# Fitting a minibinder to an XVIPCD domain

How can a helical binder grip a surface that mixes nonpolar side chains, positive charges and polar loops? This site on an XVIPCD domain-containing protein from Xanthomonadaceae poses that problem for an 88-residue minibinder. All structures and binding effects here, however plausible, are predictions rather than measurements.

Target: SNPGFSPKSPLQQSIESTLDKTGLDPRKEGHPDHSLYRQIRDGVSAVDATHGRNFDETSERMTASLLATAKNSGLERVDHVVLGNPPANGSGQRMFVVQGELDNPAHLRASVAISEAVNTPVEQSLAKVEQISQAQQVAQQDHAQEQTRAAMRMS

Starting binder: GLEFADFAERSRKELRKLYFANVPEKDTHGIQTGKIVFKKLKGNIKRYRRMVKDPGSSKKDIRELRDKIIRQLENLDEAVQQYIAANQ

Computed backbone of the complex, before any changes:
């Protein structure tokens, strides 16, 4: 037999895989969106508690969907999470994330349809967060390239 | 003075029309926020009129309420502009 020698243990490989994924999962403390995720998660938990509900898988799906829409709408922080009244036209109820004071009608906000969010798996919403981040990086790179080309032309 | 209160009330009425003409039905948070803020603004304008008429009122308090009314009008105008732009 081959006692005592082996490549990386299964535990070591699992640790390395987990560390590799930390950069892609906003639920992990090292992720740039972790603070935004926490703010939204805490707000969703508060809404759940107001309705006598425990934070569960539905709440995780809601949080992840709200994170994607908050990022897409340019929110840098979430000060409030608010369950919206049902619309008069019978369309579905929405959950809102708010940056700014509740009594400033110009505060920044974004929302998701509740039925859509609770039926979207967490991983699908986190993939949207990654896509939004990549699109934002591409837009920043294109802008920087235009500035560089303009600077070169001025010489 | 009373000229400012008249201006503020005219502005409130115009902004209210524009706000509720442009806020989407889906934005029920925006609808409720508007209802609350326009009600508070109306109350503040009435209080401002009473304070201006009362010789016992503090001039500092009158200025602070006027400034609050101005901020409310500015915030509502910004919200109206955001809704109009979103409907383009």
């Amino acid at each position: 037999s081959n006692p005592g020698f082996s490549p990386k243990s299964p535990l070591q490989q699992s640790i390395e895989s987990t560390l590799d994924k930390t950069g892609l999962d906003p639920r992990k403390e090292g992720h740039p969106d972790h603070s935004l995720y926490r703010q939204i998660r805490d707000g969703v938990s508060a809404v759940d508690a107001t309705h006598g509900r425990n934070f569960d898988e539905t709440s995780e799906r809601m949080t992840a969907s709200l994170l994607a829409t908050a990022k897409n709408s340019g929110l840098e922080r979430v000060d409030h999470v608010v369950l919206g009244n049902p619309p008069a036209n019978g369309s579905g109820q929405r959950m809102f994330v708010v940056q700014g004071e509740l009594d400033n009608p110009a505060h920044l906000r974004a929302s998701v349809a509740i039925s859509e969010a609770v039926n979207t798996p967490v991983e699908q919403s986190l993939a949207k967060v990654e896509q939004i981040s990549q699109a934002q990086q591409v837009a920043q790179q294109d802008h920087a390239q235009e500035q560089t080309r303009a600077a070169m032309r001025m010489s | 003075g009373l000229e400012f209160a008249d201006f503020a009330e005219r502005s409130r009425k115009e902004l209210r029309k524009l706000y509720f003409a442009n806020v989407p039905e889906k934005d029920t948070h925006g609808i409720q926020t508007g209802k609350i803020v326009f009600k508070k603004l109306k109350g503040n304008i009435k209080r401002y009129r009473r304070m201006v008429k009362d010789p016992g009122s503090s001039k500092k308090d009158i200025r602070e309420l006027r400034d609050k009314i101005i901020r409310q009008l500015e915030n509502l105008d910004e919200a109206v502009q955001q809704y109009i732009a979103a409907n383009q």

Binder helices 2 and 3 gather around target loop residues P105 and A106, while binder residues 25–29 face another loop and the strands bearing target V82, R94, F96 and R109. Each step alters the parent sequence, meaning the best design so far.

## The helical face and adjoining loop

Q: In step 1, does D27E/Q82E retain, exceed or fall short of the parent sequence's predicted binding?

A: It falls short. Binder E27 keeps the salt bridge to target R109, and position 82 still grazes target A106. Binder Y19 leaves target P105, but the contacts offer no clear explanation.

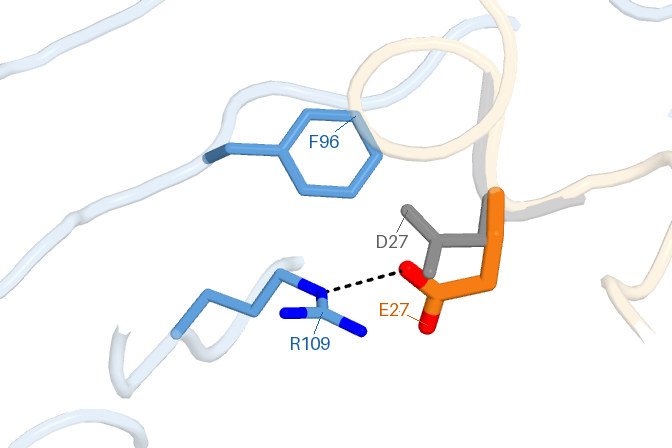
D27E beside target F96 and R109, with the old side chain gray, the new one orange and target residues blue. These views use one predicted model apiece and draw its polar contacts as dashes; the text goes by what most predictions agree on, which may be fewer bonds.

Q: In step 2, is it fair to say that Y19F/E78Y outperforms the parent sequence?

A: No, it is predicted to do far worse. Binder position 19, in helix 1, loses target P105, and position 78, in helix 3, loses target A106. The pose shifts, and binder H29 stops resting against target H107. Either substitution could be responsible.

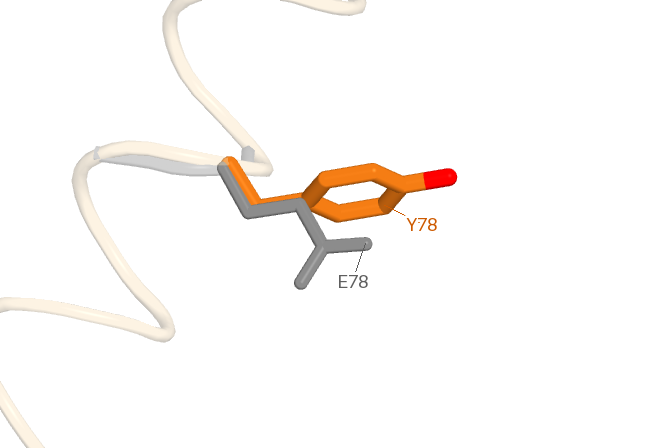
E78Y, with the old binder laid onto the new pose and no target residue near enough to draw.

Q: Might Q32E, in step 3, make this a weaker binder?

A: Yes, it is modelled as weaker. This helix 2 position still skims target N85, but binder E25 loses its packing with target N89, and binder H29 loses target H107. The added negative charge may unsettle these neighbours.

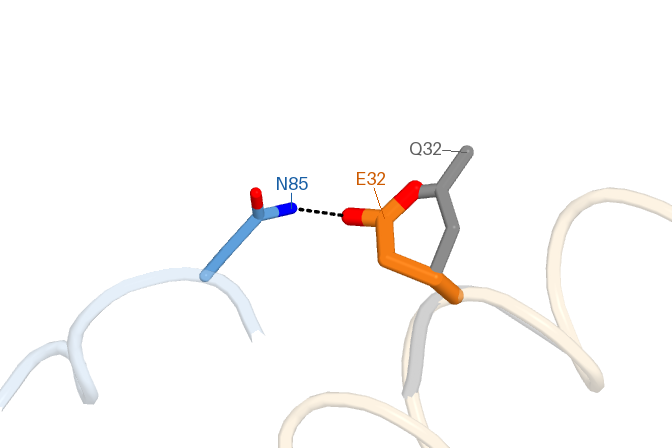
Q32E beside target N85.

Q: Up, down or flat: where does D27W/T33Y send predicted binding in step 4?

A: Far down, with no reliable placement on the target. In the parent sequence, D27 pairs with target R109 and T33 lies against target P105. Lost charge, aromatic crowding or both could explain it.

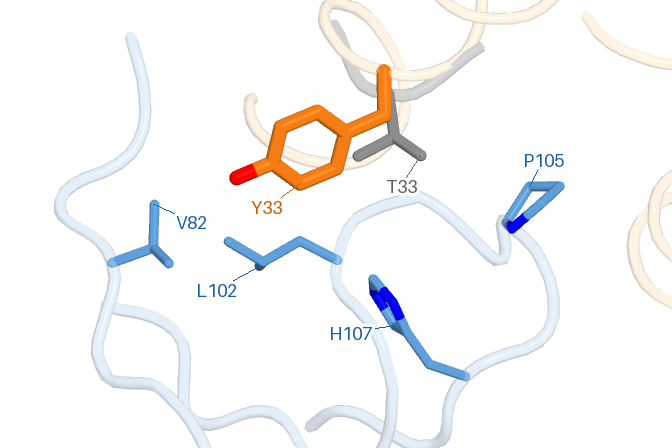
T33Y, overlaid on the earlier pose, with target V82, L102, P105 and H107.

Q: Does H29Y/E78N gain affinity in step 5?

A: No, predicted affinity drops sharply, and the pose is uncertain. Binder H29 ordinarily nestles against target V82, F96 and H107, hydrogen-bonding to the last, while binder E78 meets target A106. Tyrosine may be too large, though its effect is not isolated.

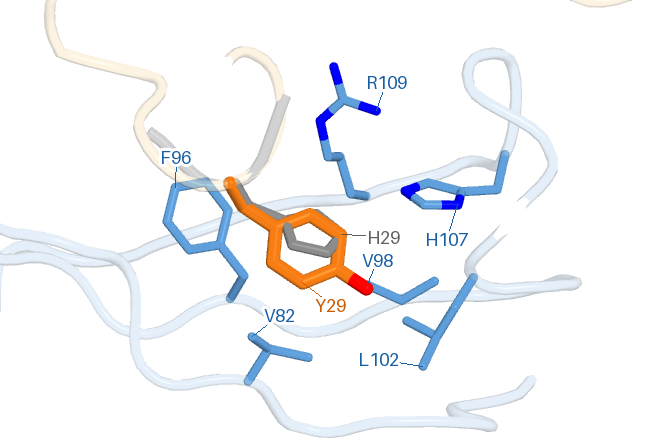
H29Y, overlaid on the earlier pose, with target V82, F96, H107 and neighbours.

Q: With A79I in step 6, does the binder become less sticky?

A: Yes, much less in the prediction, and no dependable pose emerges. Binder A79 sits against target P105 and A106, where a methyl group fits and a branched side chain probably holds helix 3 away.

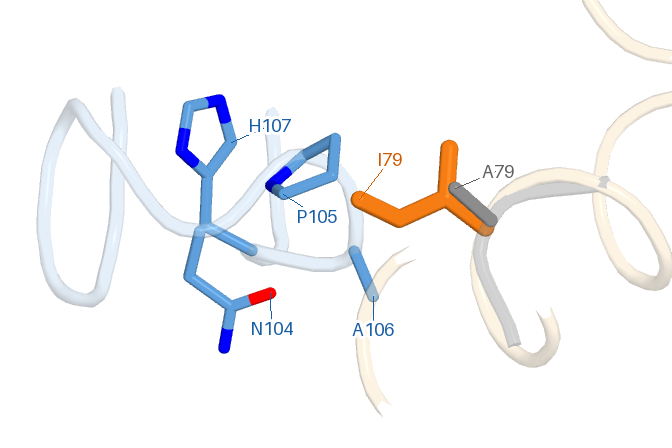
A79I, overlaid on the earlier pose, with target N104 through H107.

Q: In step 7, does G30Y match, beat or trail the parent sequence?

A: It trails far behind in predicted binding and cannot be placed reliably. Binder G30, in helix 2, only brushes target R109, but glycine may occupy a space too tight for a ring.

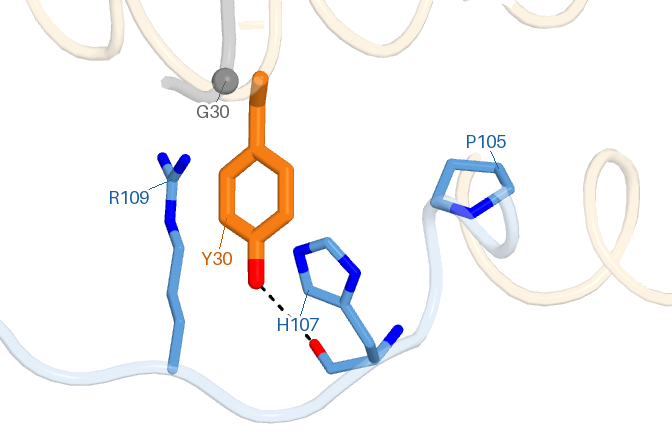
G30Y with target P105, H107 and R109.

Q: Does Y19E/Y83F outperform the parent sequence in step 8?

A: No, computed binding is far poorer, with the pose unresolved. The binder gives up both the ring touching target P105 and the hydroxyl available to hydrogen-bond with target R109. Their separate costs are unknown.

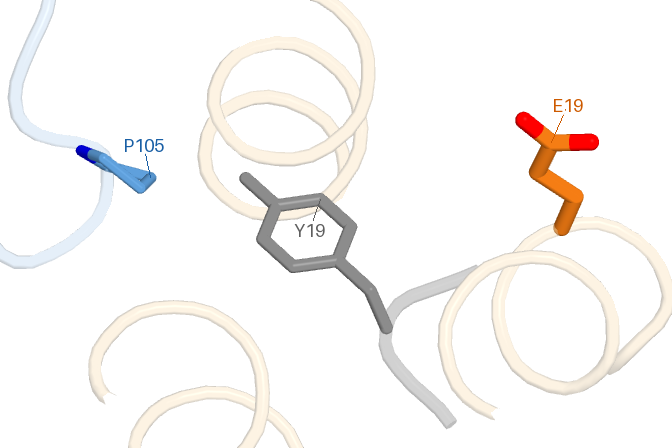
Y19E, overlaid on the earlier pose, with target P105.

## Charges around the rim

Q: Might D27Y weaken binding in step 9?

A: Yes, predicted binding is far weaker, with no convincing pose. Tyrosine cannot replace the binder loop's salt bridge to target R109, suggesting that charge, small size or both matter here.

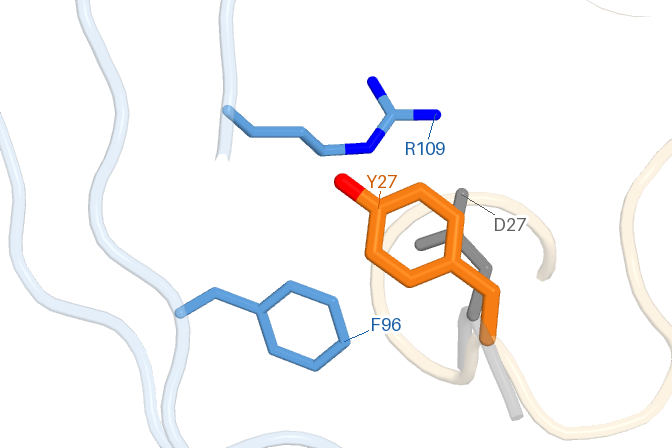
D27Y, overlaid on the earlier pose, with target F96 and R109.

Q: Up, down or flat: what does Q82E alone do in step 10?

A: Predicted binding goes far down, and placement is uncertain. The faint contact between binder Q82 and target A106 explains neither this nor the milder loss with D27E/Q82E.

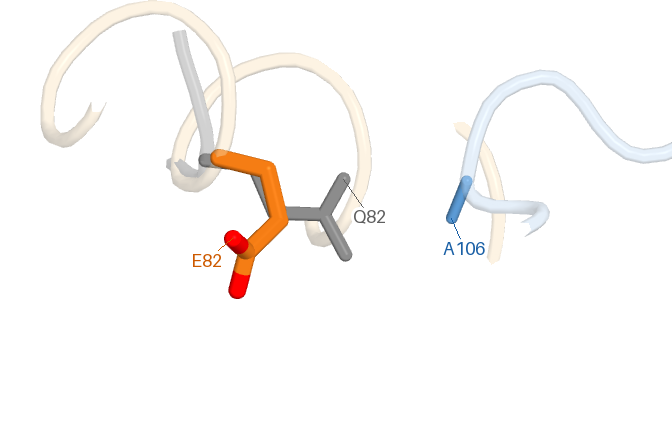
Q82E, overlaid on the earlier pose, with target A106.

Q: Does K26E/Q81K gain affinity in step 11?

A: Yes, predicted affinity improves, and this becomes the parent sequence. Binder K26 places a positive charge near target R94, whereas E26 brings a negative one and lightly touches target P87, S91, R94 and F96. Binder H29 gains target V98, while binder Y19 loses target P105. Relief of repulsion is plausible, since binder position 81 makes no lasting contact, but neither substitution is tested alone.

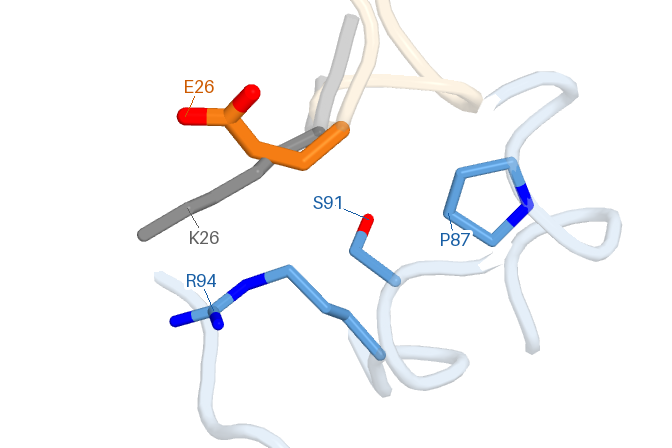
K26E with target P87, S91 and R94.

## Hydrogen bonds and their surroundings

Q: With T28I in step 12, is the binder less sticky?

A: Yes, it is predicted to be far less so, without a trustworthy pose. Binder T28, in helix 2, fits against target N85 and P87 and hydrogen-bonds to the N85 backbone. Isoleucine adds bulk and lacks the hydroxyl, probably spoiling that fit.

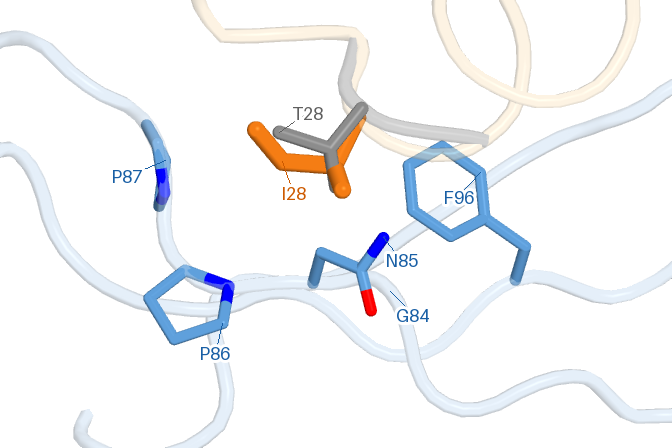
T28I, overlaid on the earlier pose, with target G84 through P87 and F96.

Q: In step 13, does Y83L retain, exceed or fall short of the parent sequence's predicted binding?

A: It exceeds it and is carried forward. Leucine, in helix 3, trades a hydrogen bond with target R109 for a glancing touch, and binder D27 now packs against that arginine. Binder H29 loses target V98 and its hydrogen bond to target H107. The smaller side chain may let the salt bridge settle more snugly.

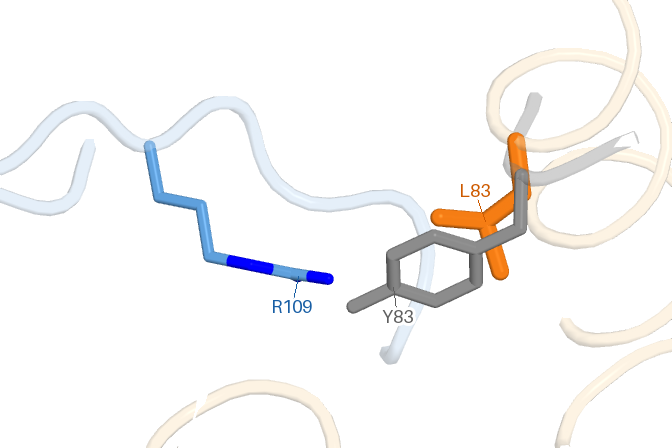
Y83L beside target R109.

Q: Is it true that D27W/Q82F outperforms this new parent sequence in step 14?

A: No, modelled binding is far worse, and the pose is in doubt. Tryptophan cannot form the salt bridge to target R109. Binder Q82 by now hydrogen-bonds to the backbone of target A106, which a phenylalanine side chain cannot do. Either loss could matter.

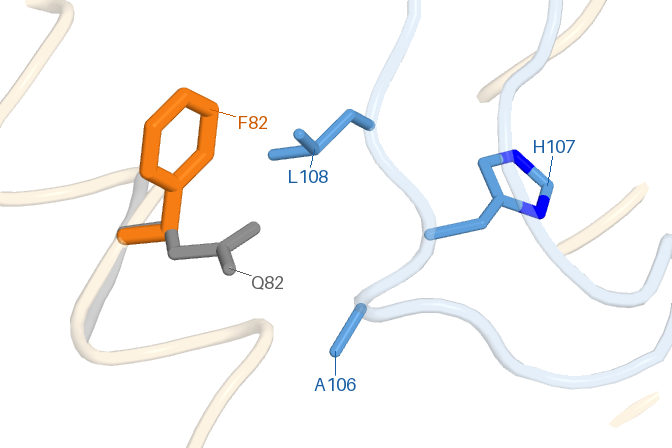
Q82F, overlaid on the earlier pose, with target A106, H107 and L108.

## The loop edge and the strand surface

Q: Might E25V/L83F weaken the binder in step 15?

A: No, predicted binding is about equivalent, and the parent sequence stays. Binder V25 still meets target N89, and binder F83 grazes target R109. Binder H29 regains its hydrogen bond to target H107, perhaps offsetting the packing lost by binder D27 and V37 against target R109 and P105, respectively.

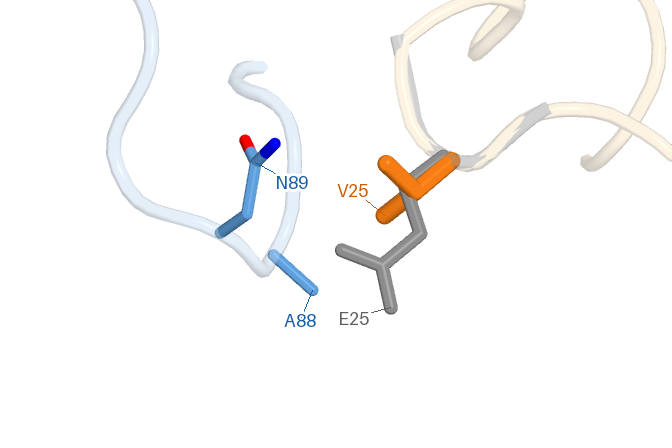
E25V with target A88 and N89.

Q: Up, down or flat: how does H29V/N75F move predicted binding in step 16?

A: Down. Binder V29 keeps target V82 and F96 and adds R109, binder position 75 moves from target N104 to P105, and binder V37 loses target D103. The new nonpolar contacts apparently fit less well, though neither substitution can be singled out.

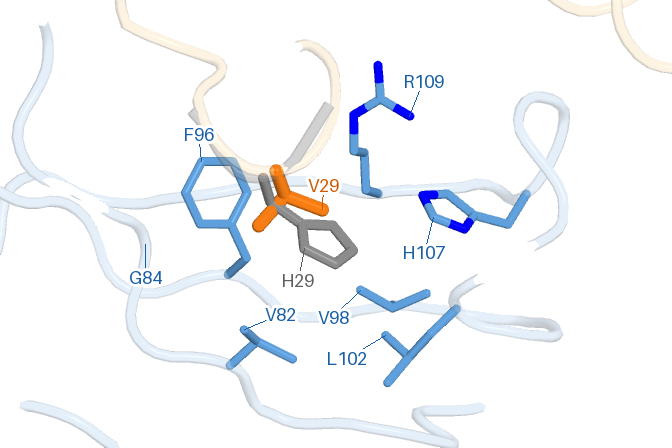
H29V with target V82, F96, R109 and neighbours.

Q: Does E25P/D77E gain affinity in step 17?

A: No, predicted affinity is essentially unchanged, and the pair is not kept. Binder P25 only skims target P87 and N89, and binder position 77 has no steady contact before or after. Both positions seem peripheral.

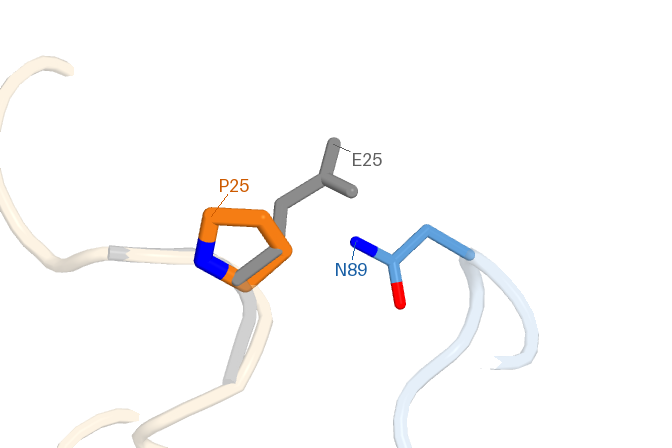
E25P beside target N89.

## What this target wants

The best design carries K26E/Q81K/Y83L. It is predicted to bind far better than the start, with a confidently modelled interface.

Final binder: GLEFADFAERSRKELRKLYFANVPEEDTHGIQTGKIVFKKLKGNIKRYRRMVKDPGSSKKDIRELRDKIIRQLENLDEAVKQLIAANQ

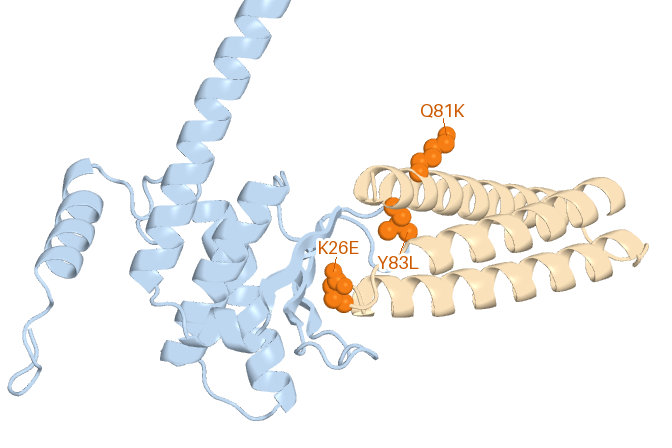
The final complex, with the target pale blue, the binder pale orange and side chains differing from the start as orange spheres.

The predictions favor an acidic binder loop, with E26 against target R94 and D27 paired with target R109. Next to it, they favor threonine at binder position 28 for the backbone of target N85, and histidine at 29 against target V82 and F96. Binder T33, V37, N75, L76, E78 and a small A79 cradle target D103 through A106, and a neutral binder Q82 hydrogen-bonds to that loop's backbone.

Binder position 83 does better with leucine than tyrosine, and position 25 appears tolerant. The predictions disfavor aromatics at binder positions 27 and 30, isoleucine at 28 and 79, and probably a positive charge facing target R94. Acidity appears useful only where it has a partner, since glutamate at binder position 32 or 82 lowers predicted binding.